# Mutating a helical minibinder against a Weissella DUF722 protein

The target is a DUF722 domain-containing protein from Weissella muntiaci, or possibly one domain of it: MARKDNKMADKIDKILQSYFSGDMAKDIEARKEFVNVRGRVDDVTLENDPQLLVMQHHFNICKMWTDDLPGIRLEVIGGIYKKELTWLEASFEYNVSRTTIAEWRNLLKRHIKPWLFISTNENNK

The starting binder has 66 residues: MSRKISRQVKAAKKLLNILDSEKGFSDEHKAALEQAKKRFKYWVETGKLEKAIELYKLFIFKLKNQ

Here is the predicted structure of the unmutated complex.
């Protein structure tokens, strides 16, 4: 049985990866376009689409908690989530231990976690 | 404009303090409330009132859309 905390952590990592890579912003724009096209038929608006509202909320949370990070910390965390740096490369390039990098990442995840709409239910479909 | 922001800050500060006694909050909501209060206070004290209000609005959105 997978541990519930690991599934929550994986979802938080996926959200941050999406945020830092720019994929989240692209997905938000694509959803807006979809809602606009569908809204001509179904009377759905950008203000009413639950999926878009959640995507936008997650983006705003990520932005709120990353905007004030120290520059080196943001560069390291961002580079790792964008998959442009390995942990070893980041440690060497920025002269910071991998343990410290893990602490930075874990702190960010702990700060973001209570704000997100994520489920630990394994059968939620 | 600064007068509108000041009223919003006062209202948000009151509501965040009242919510400390809310008995129906999940552990997630309690954690978000604690973070919101701490960071709201910091931003108000350092003059970043618009950020403080944005944080408050994000918290209210979380509460409304459990």
């Amino acid at each position: 049985m997978a541990r519930k905390d690991n599934k929550m952590a994986d979802k938080i990592d996926k959200i941050l990866q999406s945020y830092f890579s720019g994929d989240m912003a692209k997905d938000i724009e694509a959803r807006k376009e979809f809602v606009n096209v569908r809204g001509r038929v179904d009377d759905v608006t950008l203000e009413n689409d639950p999926q878009l509202l959640v995507m936008q909320h997650h983006f705003n949370i990520c932005k709120m908690w990353t905007d004030d990070l120290p520059g080196i910390r943001l560069e390291v965390i961002g580079g790792i989530y964008k998959k442009e740096l390995t942990w070893l490369e980041a440690s060497f390039e920025y002269n910071v231990s991998r343990t410290t990098i893990a602490e930075w990442r874990n702190l960010l995840k702990r700060h973001i976690k209570p704000w997100l709409f994520i489920s630990t239910n394994e059968n939620n479909k | 404009m600064s007068r509108k922001i000041s009223r919003q800050v006062k209202a948000a500060k009151k509501l965040l303090n009242i919510l400390d006694s809310e008995k129906g909050f999940s552990d997630e909501h309690k954690a978000a409330l604690e973070q919101a209060k701490k960071r709201f206070k910091y931003w108000v004290e350092t003059g970043k009132l618009e950020k403080a209000i944005e944080l408050y609005k994000l918290f209210i959105f979380k509460l409304k859309n459990q």

The site is mostly helical. The target offers hydrophobic side chains at L53, I61, M64, W65, P114 and W115, with polar H57, N60 and H111 among them, and D68 and F117 in adjoining loops. The binder meets this surface with its second and third helices.

All structures and binding effects here come from computed models of the complex, and none has been measured. Each trial mutates the incumbent, the best binder so far.

## Trial 1

With R39->K, E45->D, L55->V and L58->I, the binder is predicted to bind far less tightly. The model cannot place it with confidence, so there are no new contacts to read. In the incumbent, R39 rests on the target's W65, L55 on M64 and W115, and L58 on a patch around I61, while E45 has no steady partner. These conservative mutations may together reshape too much of the interface. The starting design stays.

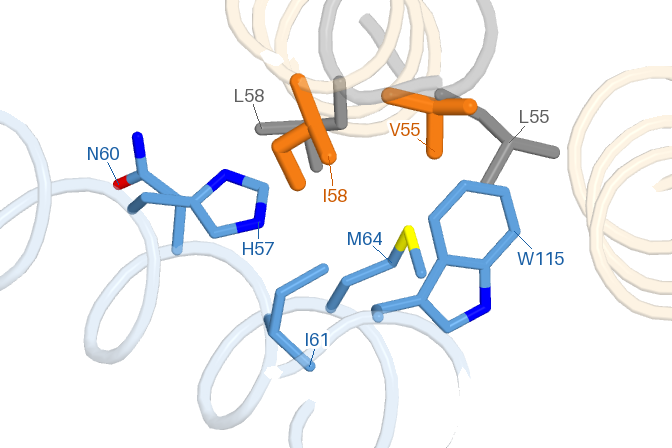
L58->I and L55->V near the target's I61, M64 and W115, with old side chains gray, new ones orange and target residues blue. In every panel, a dashed line is a polar contact in that particular model; the text goes by what most predictions agree on, which may be fewer bonds.

## Trial 2

What E28->Q, A36->P, L58->F and F59->L do is sharply reduce predicted binding, leaving no reliable pose. The binder's E28 lies against the target's P114, and the other three positions all touch W115. My first suspect is the proline, which removes a backbone hydrogen bond in helix 2, but it is not tested alone.

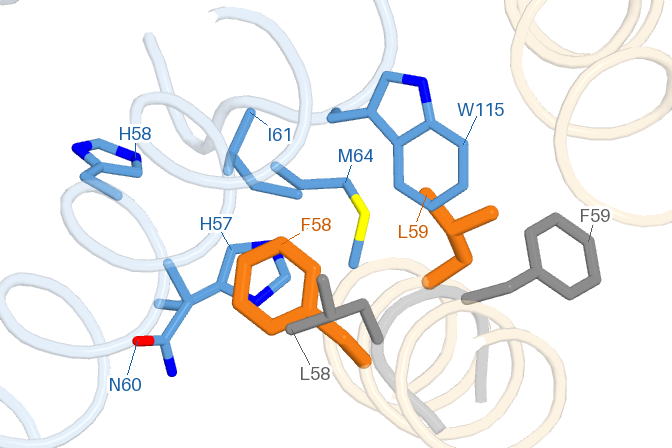
L58->F and F59->L overlaid on the incumbent's pose, with the target's H57, I61, M64 and W115.

## Trial 3

If the binder takes K37->R, W43->Y, L58->N and K62->V, it is expected to bind more strongly. The binder's W43 lay against the target's M64, whereas Y43 hydrogen-bonds to D68, a natural partner for a tyrosine hydroxyl. N58 keeps the leucine's contacts with I61, M64 and W115 but lets go of H57 and N60. V62 stays on W115 and touches I118, giving up the lysine's contact with F117 and its hydrogen bond to the L116 backbone. Position 37 remains off the interface.

Elsewhere, the binder's Q35 loses its hydrogen bond to the target's H111 backbone, and E54 leaves M64. The new bond to D68 may help outweigh these losses, though no single mutation can be credited. All four are carried forward.

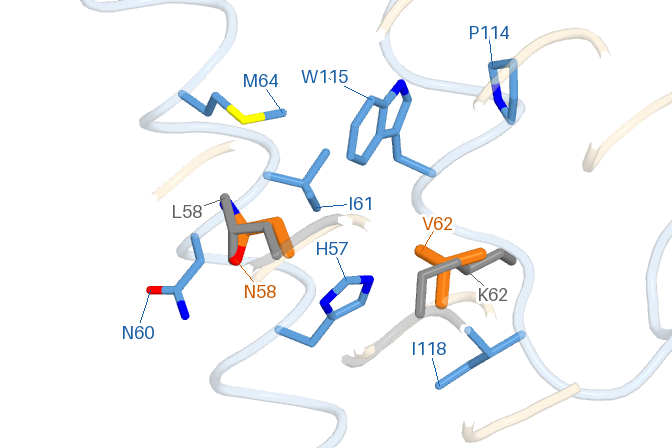
L58->N and K62->V with the target's I61, M64, W115 and I118.

## Trial 4

With K51->R, F59->W, F61->T and Q66->V, the modelled binding is much weaker and the pose becomes uncertain. Arginine could in principle keep K51's salt bridge to the target's D68, and Q66 only grazes S119. The phenylalanines seem likelier causes: tryptophan adds bulk where F59 meets the target's W115, and threonine removes the ring that covers L53 and H57.

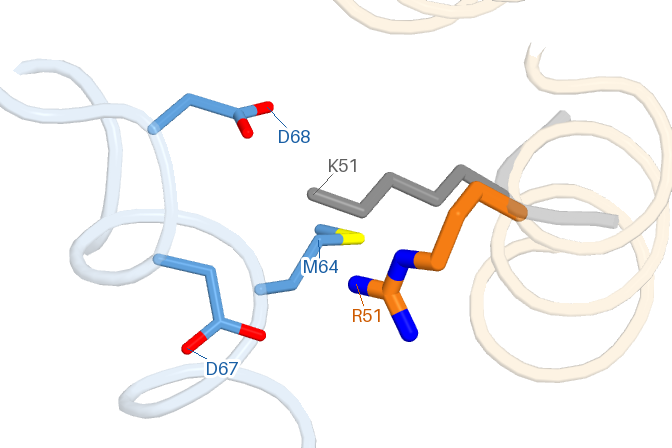
K51->R overlaid on the incumbent's pose, with the target's M64, D67 and D68.

## Trial 5

The effect of E28->S, L55->V, V62->K and Q66->S is a large drop in predicted binding, with no dependable placement. The binder's E28 and Q66 only skim the target, while L55 and V62 both sit on its W115. Changing that pair together could loosen the packing, although lysine served at 62 in the starting design and cannot be excluded outright.

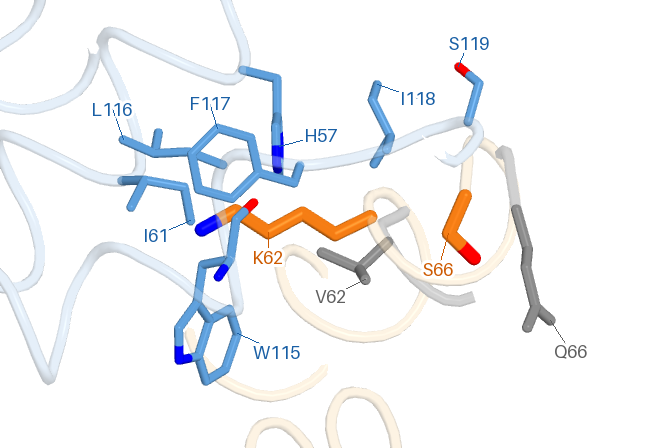
V62->K and Q66->S overlaid on the incumbent's pose, with the target's W115, I118 and S119.

## Trial 6

Given Q35->K, A36->L, K51->V and N58->H, the binder is expected to bind far more weakly. No convincing pose emerges. The incumbent's Q35 hydrogen-bonds to the target's W115, and A36 and N58 lie against the same residue, so larger side chains may crowd it. Valine at 51 also cannot make the salt bridge to D68.

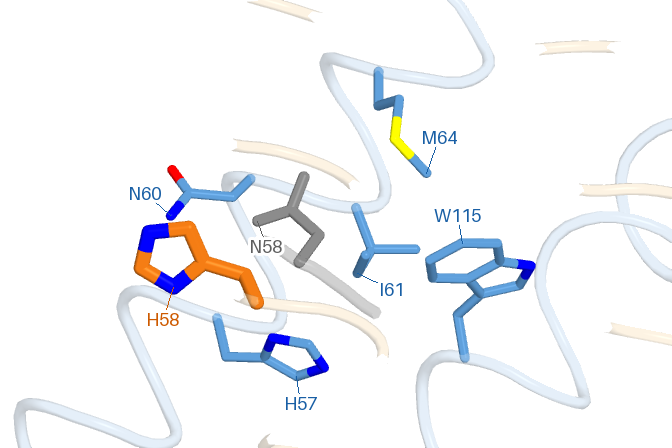
N58->H overlaid on the incumbent's pose, with the target's I61, M64 and W115.

## Trial 7

With R39->K, K51->E, L55->S and F61->Y, predicted binding falls steeply and the model finds no settled arrangement. The incumbent's R39 and K51 both form salt bridges with the target's D68, so glutamate at 51 would replace an attraction with a likely repulsion. Serine also takes hydrophobic surface away from M64 and W115, and tyrosine adds a hydroxyl near L53 and H57. Any of these could contribute.

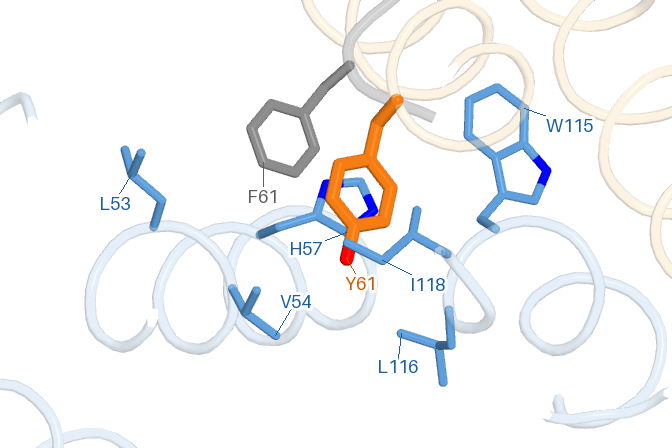
F61->Y overlaid on the incumbent's pose, with the target's L53, V54 and H57.

## Trial 8

What R39->K, L55->V, V62->K and Q66->S do is greatly weaken computed binding, again without a trustworthy pose. Lysine retains the charge that R39 presents to the target's D68. The other three mutations, two of them on the target's W115, are shared with trial 5. That casts suspicion on the combination without identifying a culprit.

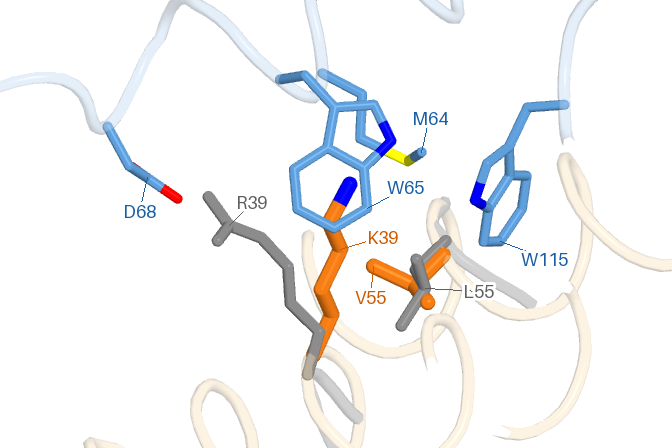
R39->K and L55->V overlaid on the incumbent's pose, with the target's M64, W65, D68 and W115.

## Trial 9

If the binder carries E28->N, K51->N, L55->F and N58->L, it is predicted to bind much less strongly, and its position is unresolved. Asparagine at 51 forfeits the salt bridge to the target's D68, and phenylalanine at 55 may be too large against M64 and W115. E28's contacts are marginal, and leucine at 58 merely restores the starting residue.

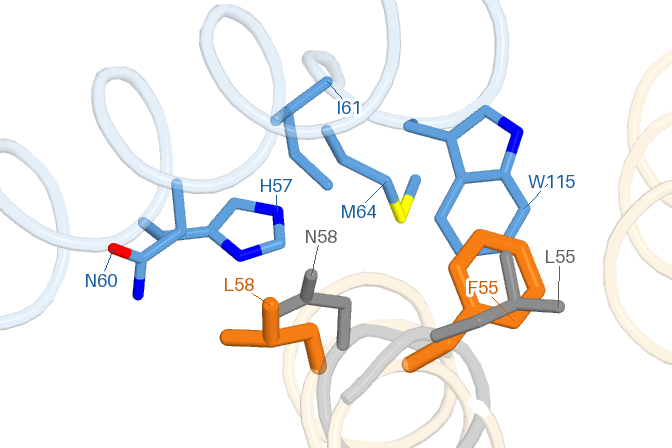
N58->L and L55->F overlaid on the incumbent's pose, with the target's I61, M64 and W115.

## Trial 10

With Q35->V and Q66->G, the binder appears in the model to bind far less tightly, with no secure pose. The terminal Q66 hardly reaches the target's S119, whereas Q35 lies against W65, H111 and W115 and hydrogen-bonds to the last. Valine has neither the reach nor the amide for that job, so I infer that position 35 accounts for most of the loss.

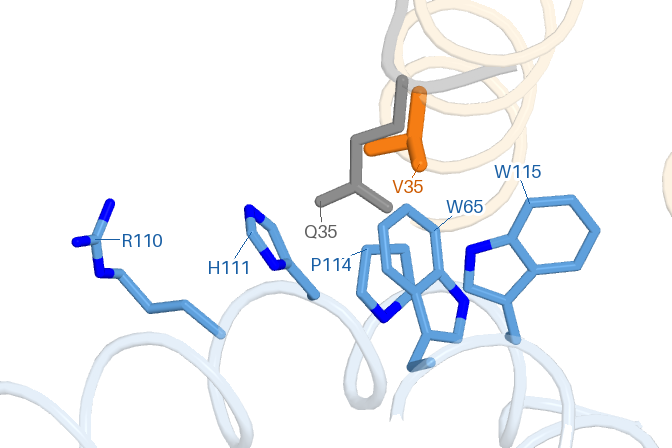
Q35->V with the target's W65, H111 and W115.

## Trial 11

Together, R3->E, R39->K, L55->A and N58->L cut predicted binding heavily. This time there is a pose to inspect. The binder's K39 keeps the arginine's contacts with the target's W65 and D68 and adds packing and a backbone hydrogen bond at M64. L58 touches the same residues as N58 did, A55 holds M64 but loses W115, and position 3 stays clear of the target.

Elsewhere, the binder's K51 loses its salt bridge to D68 and ends up near the target's like-charged K63. The binder's A32 leaves P114, while E28 gains F117 and Y43 gains M64. The repulsion and the small alanine may explain the drop, but the contacts are mixed.

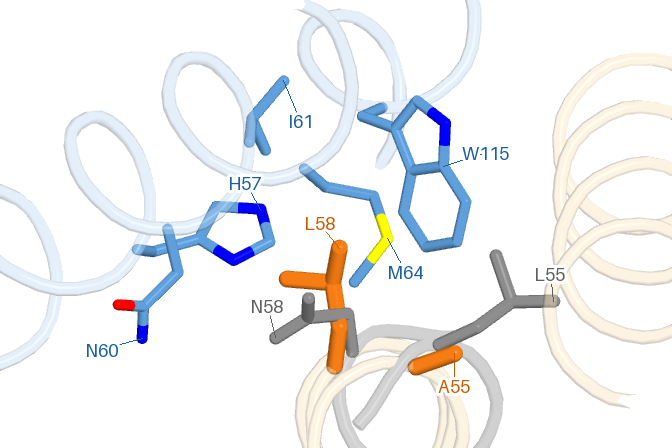
N58->L and L55->A with the target's I61, M64 and W115.

## Trial 12

If the binder is given R39->K and L55->V, it is expected to bind more strongly. K39 keeps the target's W65 and the salt bridge to D68, and now also lies against M64. V55 retains M64 and releases W115, so that contact is evidently dispensable. The binder's Q35 regains its hydrogen bond to the target's H111 backbone, and Q66 settles against F117. Perhaps the smaller side chains let the helices seat better.

Both mutations are carried forward. Trial 8 had the same pair plus V62->K and Q66->S, so those additions, singly or together, account for its predicted loss.

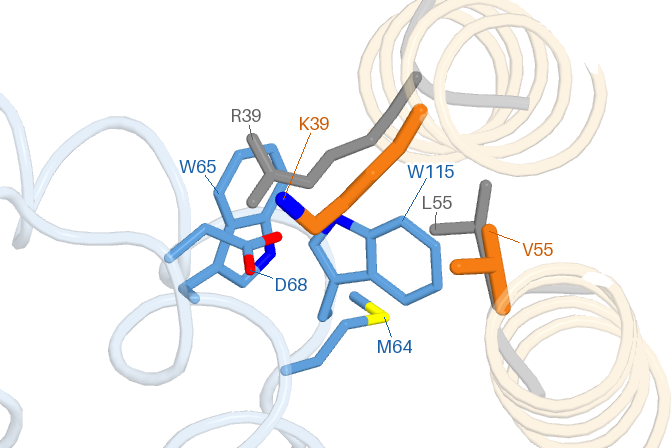
R39->K and L55->V with the target's M64, W65, D68 and W115.

## Trial 13

With E28->R and V62->S, the binder is modelled as binding less tightly. Position 28 only brushes the target's P114, before and after. The clearer change is at 62, where valine sat firmly on the target's W115 and serine just grazes it and H57. Lost hydrophobic packing is the simplest reading, though the charge reversal could also matter. The incumbent stands.

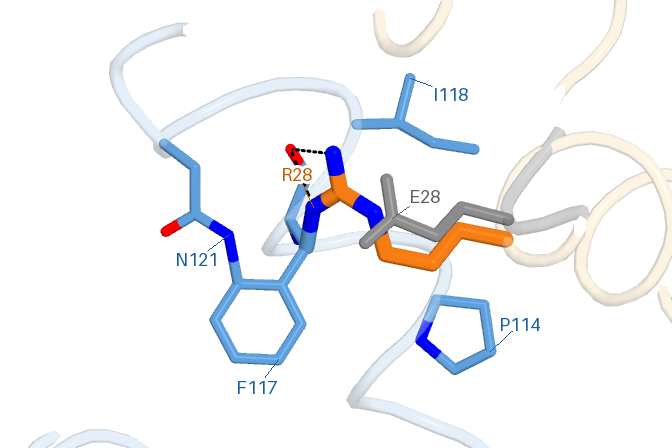
E28->R with the target's P114, F117 and I118.

## Trial 14

What K39->E, K51->E, N58->F and F61->L do is severely reduce predicted binding, leaving the pose undetermined. Both lysines pair with the target's D68, so the glutamates would bring three carboxylates together. Phenylalanine at 58 may also crowd the target's I61, M64 and W115, while leucine at 61 offers less surface to L53, H57 and F117.

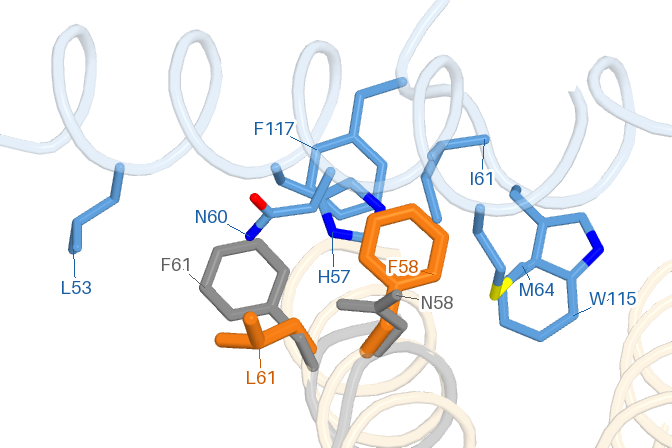
N58->F and F61->L overlaid on the incumbent's pose, with the target's L53, H57, M64, W115 and F117.

## Trial 15

If the binder takes L15->F, N17->E, A31->I and K48->R, it is predicted to bind more strongly. The binder's K48, in a loop, scarcely reached the target's D68, but R48 forms a salt bridge with it. I31 stays on the target's P114 and offers the proline ring more hydrocarbon than alanine did. Positions 15 and 17, in helix 1, have no steady target contact either way.

Meanwhile, the binder's K51 gives up D68 and Q35 loses contact with H111. The changes at 31 and 48 are plausible sources of the gain, but neither is isolated. All four mutations are kept.

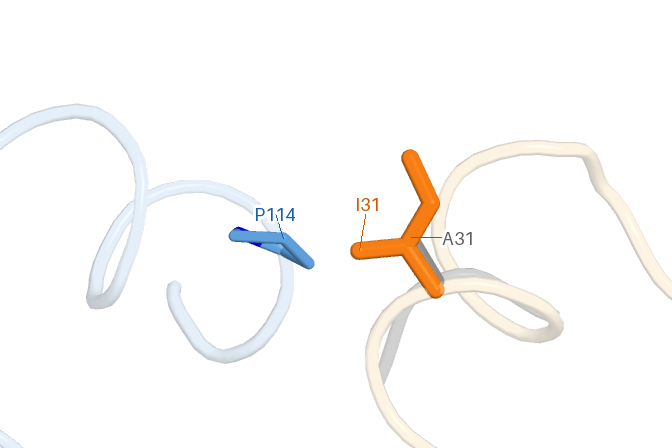
A31->I with the target's P114.

## Trial 16

With A32->R, K39->V, F61->H and V62->A, computed binding is far weaker and no clear pose survives. Arginine puts a long, charged side chain where A32 sits against the target's W115, and alanine at 62 offers that ring less cover. Valine cannot replace K39's salt bridge to D68, and histidine is more polar than the phenylalanine on L53, H57 and F117. The blame may well be shared.

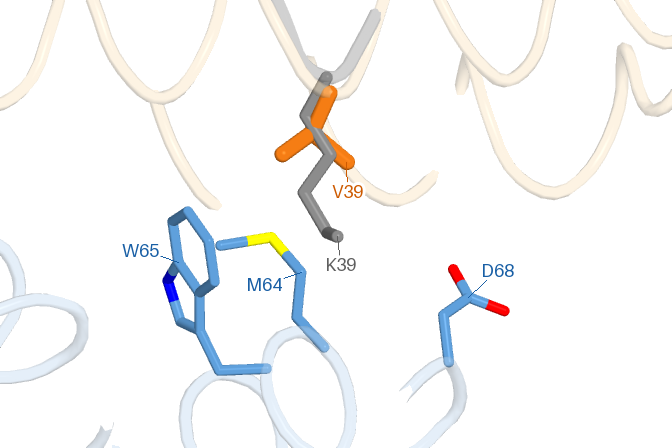
K39->V overlaid on the incumbent's pose, with the target's M64, W65 and D68.

## What the target wants

The best design combines the mutations of trials 3, 12 and 15. It has a confidently modelled interface and is predicted to bind far better than the start.

Its sequence is: MSRKISRQVKAAKKFLEILDSEKGFSDEHKIALEQARKKFKYYVETGRLEKAIEVYKNFIFVLKNQ

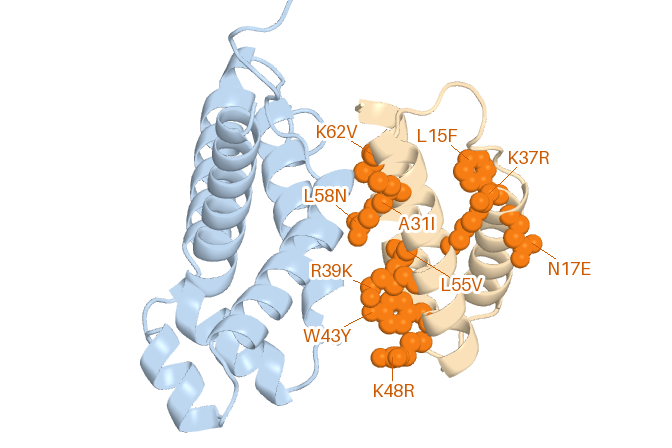
The final complex, with the target pale blue, the binder pale orange and side chains that differ from the start shown as orange spheres.

The predictions favor a close fit around the target's W115. The binder supplies alanines at 32 and 36, F59, V62, and Q35, which hydrogen-bonds to W115 and also lies against W65. Beside this, the binder's V55 covers the target's M64, and N58 spans I61, M64 and W115, so a modest polar side chain can serve there. At the flanks, the binder's E28 and I31 meet the target's P114, F61 lays an aromatic ring on L53, H57 and F117, and N65 also touches F117.

The target's acidic edge appears to want positive charges and hydrogen-bond donors. The binder's K39, Y43 and R48 converge on D68, while K51 pairs with D67.

The models argue against acids at binder positions 39 and 51, proline in helix 2, extra bulk against the target's W115, shrinking V62, and replacing Q35 or F61. Each warning comes from mutations made in groups, and context matters: R39->K and L55->V improve predicted binding as a pair, yet also appear in some of the weakest variants.